Designing a minibinder for a Thermococcus exonuclease

How can a small protein cover nonpolar side chains that lie among charged ones? This site on a Thermococcus exonuclease mixes both kinds across helices, strands and loops. Shielding nonpolar surface from water is generally favorable, while burying a charge without a partner is costly.

Target sequence: MIIVVYHNINATRKLEEFAKIAFGFDVDLLVISKPTGTAAQMGVPEIHKEAFKRGKNVLIVGDLPDAIEVVQPDKIYTITKFGKPTNWEELREKLKEKKVMFIFGGTEPGLGKKEIEMGTPINIKWEIGELGELAILLHELKR

Starting binder, 65 residues: MKEKRLEYLDKLIEAIEEGKPTVEILRDFFNDFGLKVPAFIYDAPDKELKDFAIKQFKFLKKLIQ

Folding the sequences together gives this model.
Amino acid sequence: MIIVVYHNINATRKLEEFAKIAFGFDVDLLVISKPTGTAAQMGVPEIHKEAFKRGKNVLIVGDLPDAIEVVQPDKIYTITKFGKPTNWEELREKLKEKKVMFIFGGTEPGLGKKEIEMGTPINIKWEIGELGELAILLHELKR
Amino acid sequence: MKEKRLEYLDKLIEAIEEGKPTVEILRDFFNDFGLKVPAFIYDAPDKELKDFAIKQFKFLKKLIQ
């Protein structure tokens, strides 16, 4: 299972684009953690409708501990430039039998130290923002 | 704990299949789990909402197994 978490997002456009990528790659579950601002008020209702219409799975939670409690992942990765290089073969192997959660940050400078420590920190190599990083991740996992 | 959550989800699926009010079941479920209640449950047609609820609960059973 591929579970993707978008944490601490405040912009509707970014939230909707992130969801479009996640749903387009058919992730098993998208979790939106701690949405604020227009993302919470306008973006969340729209991605709820989108998921409902397309038969995709999305959950909205208050914070990362709530996401972990609900999902009970076998492994957690946090996406950060401070992490180790991603081992794609290892990840594909884990995904054969495990629930793997990938946590992305939605606000500059991304995930904080406390949040990064909730999982194994990995980097996607390129500093292109979380939308591009998500697309690369999901492409490599589903290759 | 895991067994209690699985039994709870089975009871919710059974209640939906028995024709109990789907909107109330979904609202209470999302609140009990600390999840944001989707606004669309108040406007969706009953048949589509029932199908959504059953699919949602079955997915969550798969998720926590």

All structures and binding effects described here are computed, and none is measured. Each trial edits the parent sequence, meaning the best design so far. Edits come in groups, so no single edit can be assigned the outcome.

What does L35F+K36I+F40W do to the starting binder?

Prediction: It comes out far behind. Binder Phe35 reaches beyond target Leu59 to Val61 and Val70, and Trp40 keeps the old ring's partners. However, binder Ile36 loses target Val44, and binder Ala44 loses target Phe52. The larger rings may disturb the fit nearby.

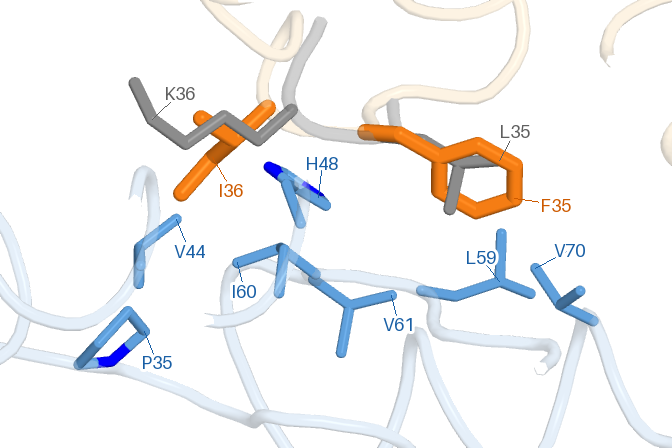
L35F and K36I near target Val44, Leu59 and Ile60, with old side chains gray, new ones orange and target residues blue. Throughout, dashed lines are the polar contacts of just the one model drawn; a bond that most other predictions lack is treated as absent in the text.

How does L35R+F52V+F59V fare?

Prediction: Binding is much less likely, by the model. In the parent sequence, these positions cover target Leu59, Phe52 and the patch around Leu29, respectively. The variant has no reliable placement, plausibly because it brings charge to nonpolar surface while removing aromatic bulk.

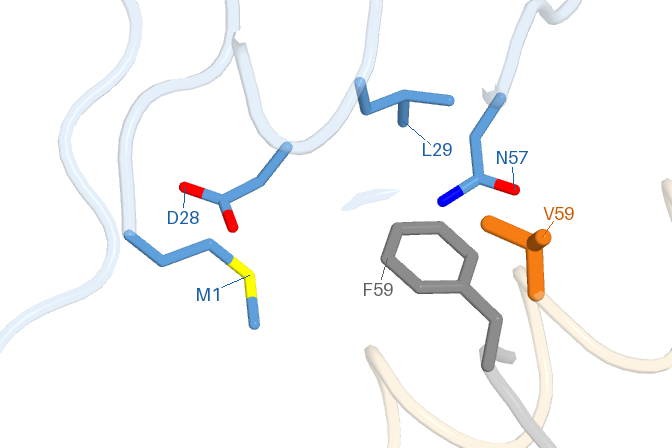
F59V beside target Asp28, Leu29 and Asn57.

What follows from F52L+K55H+L63F, all in the binder's fourth helix?

Prediction: The variant falls far behind. The original residues meet target Phe52, the Gly55 backbone, Val71 and Lys99. The model cannot place the edited binder with confidence, so it is unclear which contact suffers.

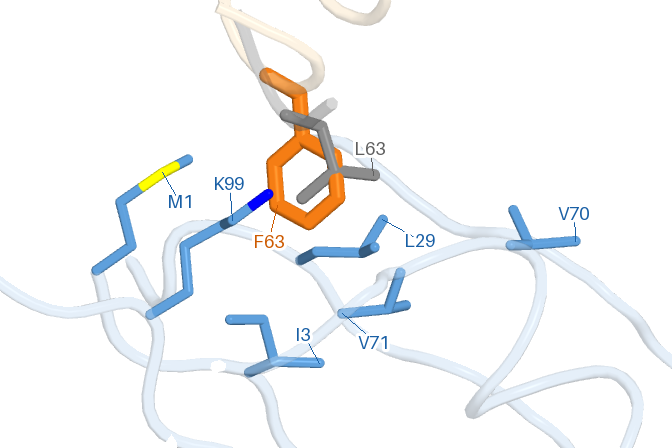
L63F near target Leu29, Val71 and Lys99.

And L35F+A39L+F52R?

Prediction: These edits are expected to weaken binding greatly, and no dependable complex emerges. Binder Leu35 originally rests on target Leu59, Ala39 grazes target His48, and the two chains' Phe52 residues meet. Replacing the binder's ring with a charged arginine is one possible cost.

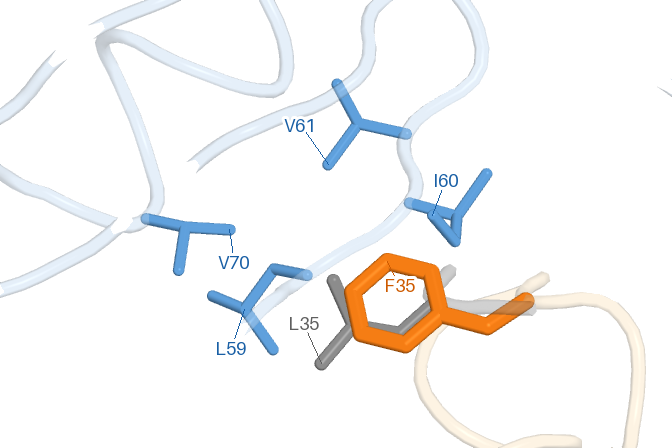
L35F beside target Leu59, Val61 and Val70.

Where does R5H+P38Q+F40M land?

Prediction: Far behind, with its position on the target uncertain. In the parent sequence, Arg5 forms a salt bridge with target Glu69, while Pro38 and Phe40 lie against target His48. A mostly neutral histidine may not sustain the bridge, and losing proline may loosen the loop.

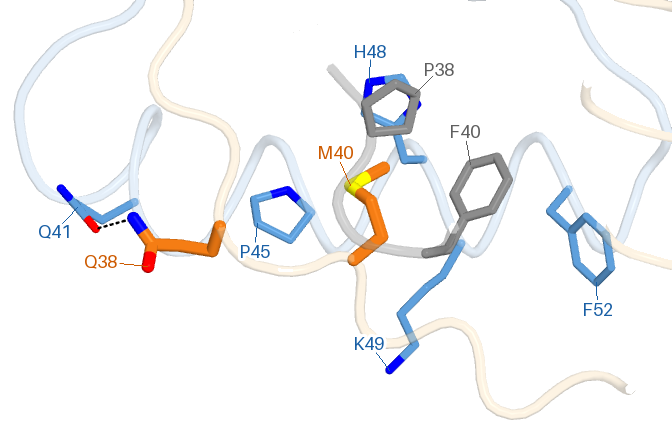
F40M and P38Q near target His48, Lys49 and Phe52.

What is the effect of R5K+K36E+Q56I?

Prediction: It comes out ahead and becomes the parent sequence. Binder Lys5 retains the salt bridge to target Glu69. Binder Glu36 gives up target Val44 but keeps its packing and backbone hydrogen bond with Ile60. At binder position 56, a glancing contact shifts from target Leu59 to Asn57. These contacts do not explain the gain.

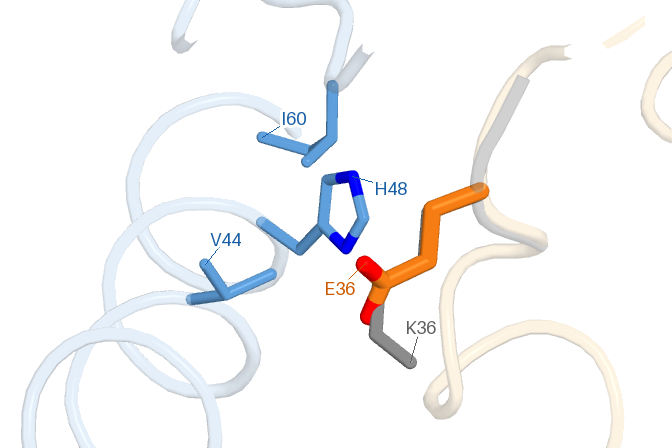
K36E beside target Val44, His48 and Ile60.

How does F30Y+F40L+L60M compare?

Prediction: The model makes it more likely to bind, and all three edits are carried forward. Binder Leu40 covers target His48, Lys49 and Phe52 as phenylalanine does, while Tyr30 and Met60 only skim the target. Elsewhere, binder Leu35 gains target Val70 and binder Leu63 gains target Leu29, suggesting a closer nonpolar fit.

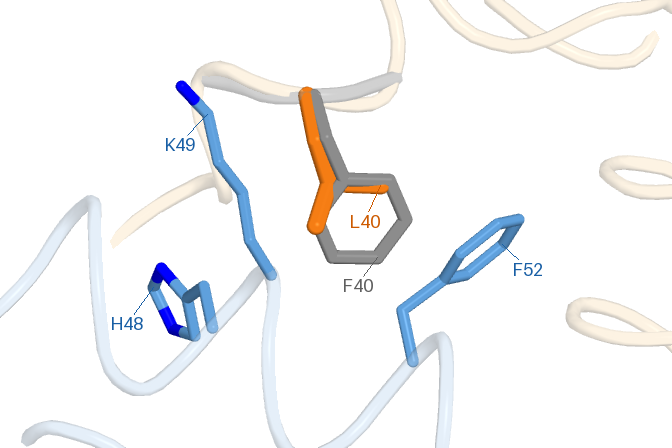
F40L against target His48, Lys49 and Phe52.

What happens with A44L+E48D+K55Q?

Prediction: It is about level by the score, so the parent sequence stays. Binder positions 44 and 48 still meet target Phe52, although Leu40 no longer does. Binder Gln55 loses lysine's hydrogen bond to the target Gly55 backbone, so that bond may be dispensable or its loss offset.

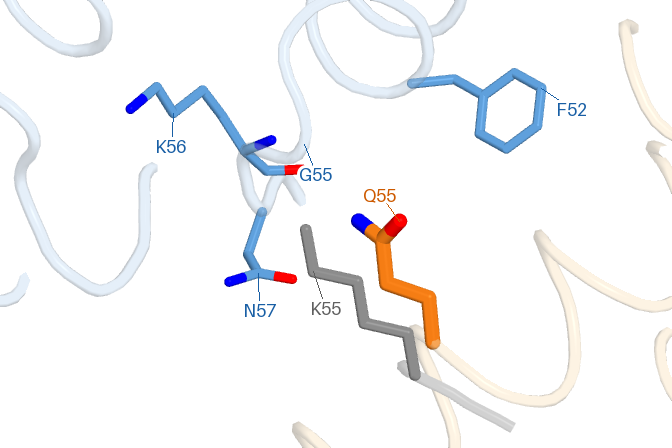
K55Q near target Phe52, Gly55, Lys56 and Asn57.

What does the model make of P38F+L40F+Q65L?

Prediction: It is much inferior by the score. Binder Phe38 adds target Val44 and Ile60 to its His48 contact, Phe40 keeps the same partners, and Leu65 loses a faint touch on target Lys99. Binder Leu35 and Leu63 give up target Val70 and Leu29, so added bulk may unseat other parts of the interface.

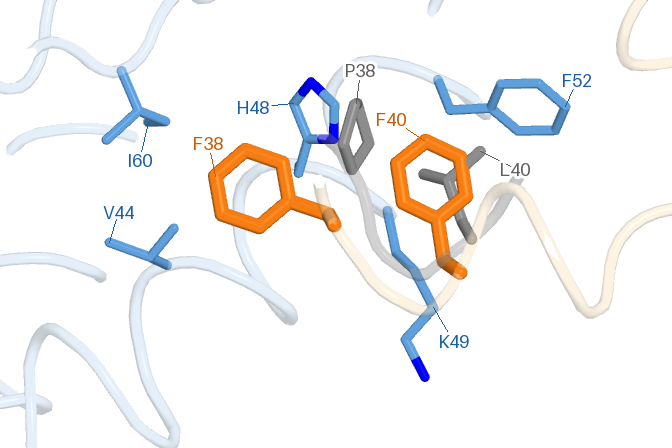
L40F and P38F near target Val44, His48, Phe52 and Ile60.

How does binding respond to Y8F+R27V+I64V?

Prediction: Little changes, and the edits are not kept. Binder positions 8 and 27 have no lasting target contact before or after, and position 64 loses only a marginal one with target Lys99.

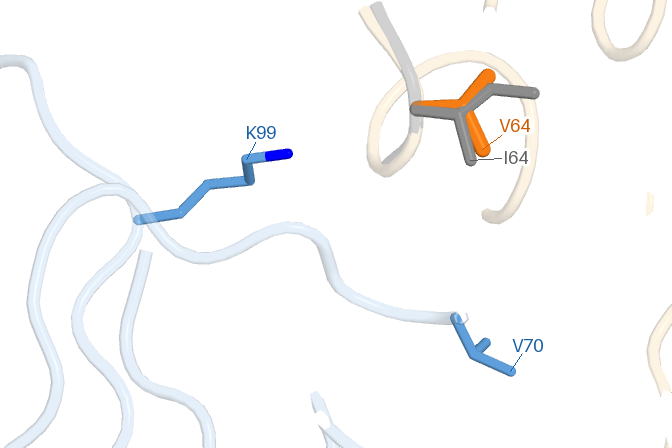
I64V near target Val70 and Lys99.

What about P45D+D51K+I54L?

Prediction: The result is roughly a tie, leaving the parent sequence in place. Neither the old nor the new residues engage the target steadily, which may be why even a charge reversal is tolerated.

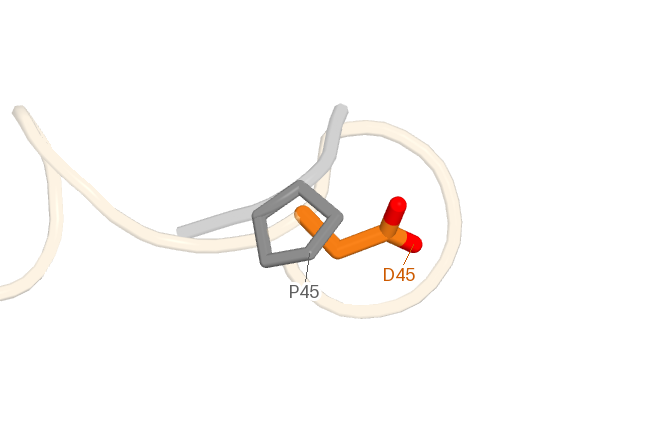
P45D, with no target residue close enough to draw.

Where does E36M+I56N+L63Q stand?

Prediction: It is far less likely to bind, and the model finds no convincing arrangement. In the parent sequence, Glu36 pairs with target Ile60, Ile56 brushes target Asn57 and Leu59, and Leu63 covers target Leu29 and Val71. Polar amides may suit those nonpolar neighbors poorly.

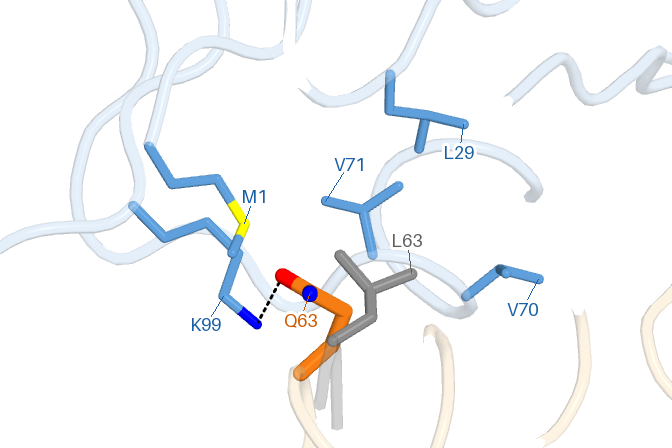
L63Q beside target Leu29, Val71 and Lys99.

What comes of G34W+E48Y+F52W?

Prediction: The variant comes out behind. Binder Trp34 only grazes target Ile60, as glycine does. Binder Trp52 stays on target Phe52, but Tyr48 touches that ring less than glutamate does, and Leu35 loses target Val70. The extra aromatic surface appears to buy no useful packing.

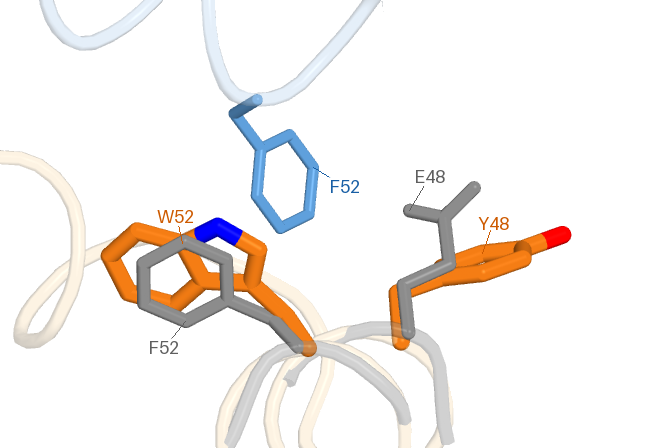
F52W and E48Y around target Phe52.

How does E36A+K55S+I56D turn out?

Prediction: Computed binding weakens sharply. Binder Ala36 preserves the contacts with target Ile60, but Ser55 and Asp56 no longer engage the target. Serine is probably too short to reach target Gly55, and aspartate may be unwelcome near target Leu59.

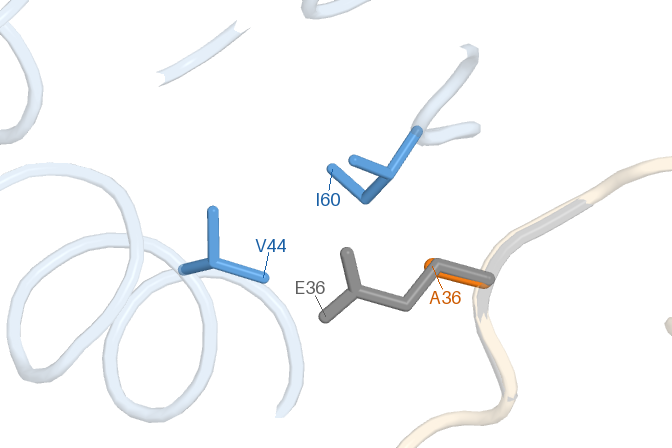
E36A beside target Val44 and Ile60.

What does E36Y+E48L+L63W bring?

Prediction: It finishes far behind. Binder Tyr36 adds target Pro35 and Val61, while Trp63 spreads onto target Met1 and Ile3 and hydrogen bonds to the Val71 backbone. Meanwhile, binder Leu48 scarcely meets target Phe52, and binder Phe59 loses target Asp28. The new contacts may come at the expense of overall fit.

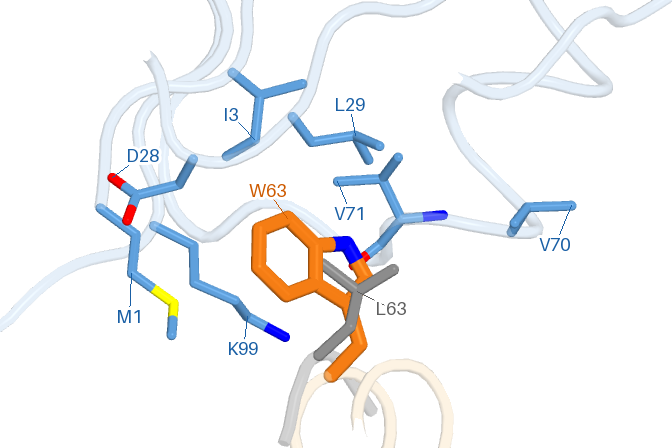
L63W among target Met1, Ile3, Leu29, Val71 and Lys99.

And F33N+E36V+M60R?

Prediction: By the score, it is inferior. Binder Asn33 remains at the fringe of target Val70, and Val36 keeps the backbone bond to target Ile60. Binder Arg60 turns a light touch on target Val70 into packing and a hydrogen bond. The contacts leave the decline unexplained, though partly burying a charge could contribute.

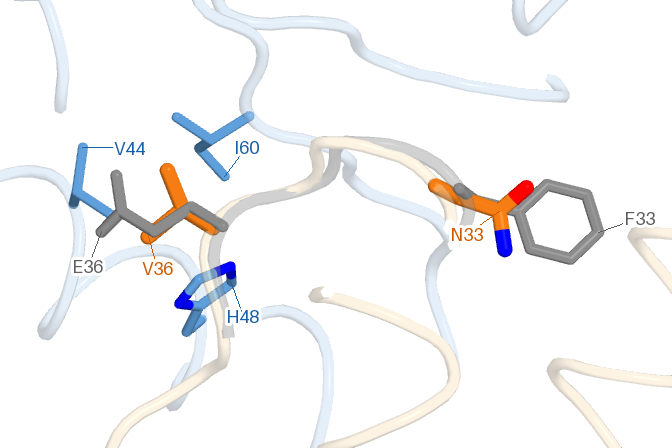
E36V and F33N, shown with target Val44, His48 and Ile60.

What results from Y30I+L35K+L63F?

Prediction: Modelled binding is much weaker, with no trustworthy placement. In the parent sequence, Tyr30 skims target Leu59, Leu35 covers target Leu59 and Val70, and Leu63 covers target Leu29 and Val71. Lysine's charge and phenylalanine's bulk could each upset that fit.

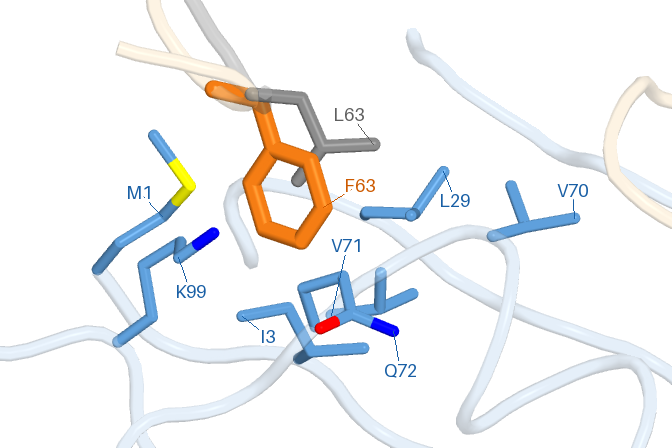
L63F, overlaid on the parent sequence's pose, near target Leu29, Val71 and Lys99.

How does G34K+F59Q+L63H perform?

Prediction: It drops far behind, and its bound geometry is unresolved. Binder Gly34 makes little contact to begin with, but Phe59 and Leu63 both lie against target Leu29. Polar replacements would probably cover that patch less well.

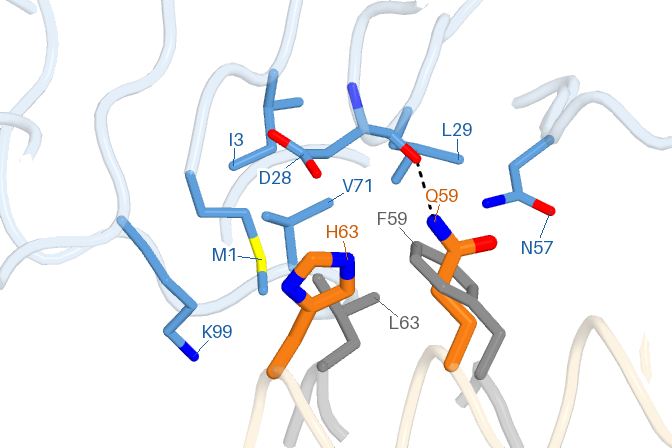
L63H and F59Q near target Asp28, Leu29, Asn57 and Val71.

The best design overall carries R5K+F30Y+K36E+F40L+Q56I+L60M. It comes out far ahead of the start in the prediction, and its interface is modelled with confidence.

Final sequence: MKEKKLEYLDKLIEAIEEGKPTVEILRDFYNDFGLEVPALIYDAPDKELKDFAIKIFKFMKKLIQ

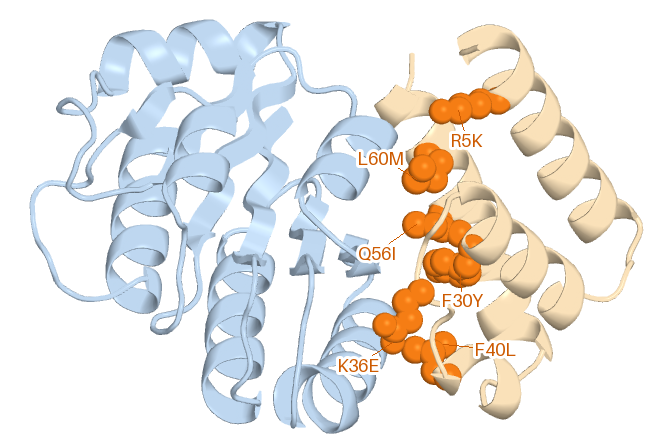
The final complex, with the target pale blue, the binder pale orange and side chains that differ from the start as orange spheres.

What does this target want from a binder? The predictions favor nonpolar side chains of fitting size: binder Leu35 on target Leu59 and Val70, binder Leu63 on target Leu29 and Val71, and binder Phe59 across target Asp28, Leu29 and Asn57. Binder Pro38 and Leu40 cover target His48, while binder Leu40, Ala44, Glu48 and Phe52 gather around target Phe52.

Hydrogen bonds join the binder backbone at positions 36 and 63 to target Ile60 and Lys99. The first survives with many side chains, though the favored design uses glutamate. The binder's long Lys55 and Lys62 reach target Gly55 and Met1, respectively.

With the caution that every edit is tested in company, the predictions disfavor charged or aromatic residues at binder position 35, polar or aromatic ones at 63, and small or polar ones at 59. They favor preserving the leucine packing over adding large rings that merely touch more of the target.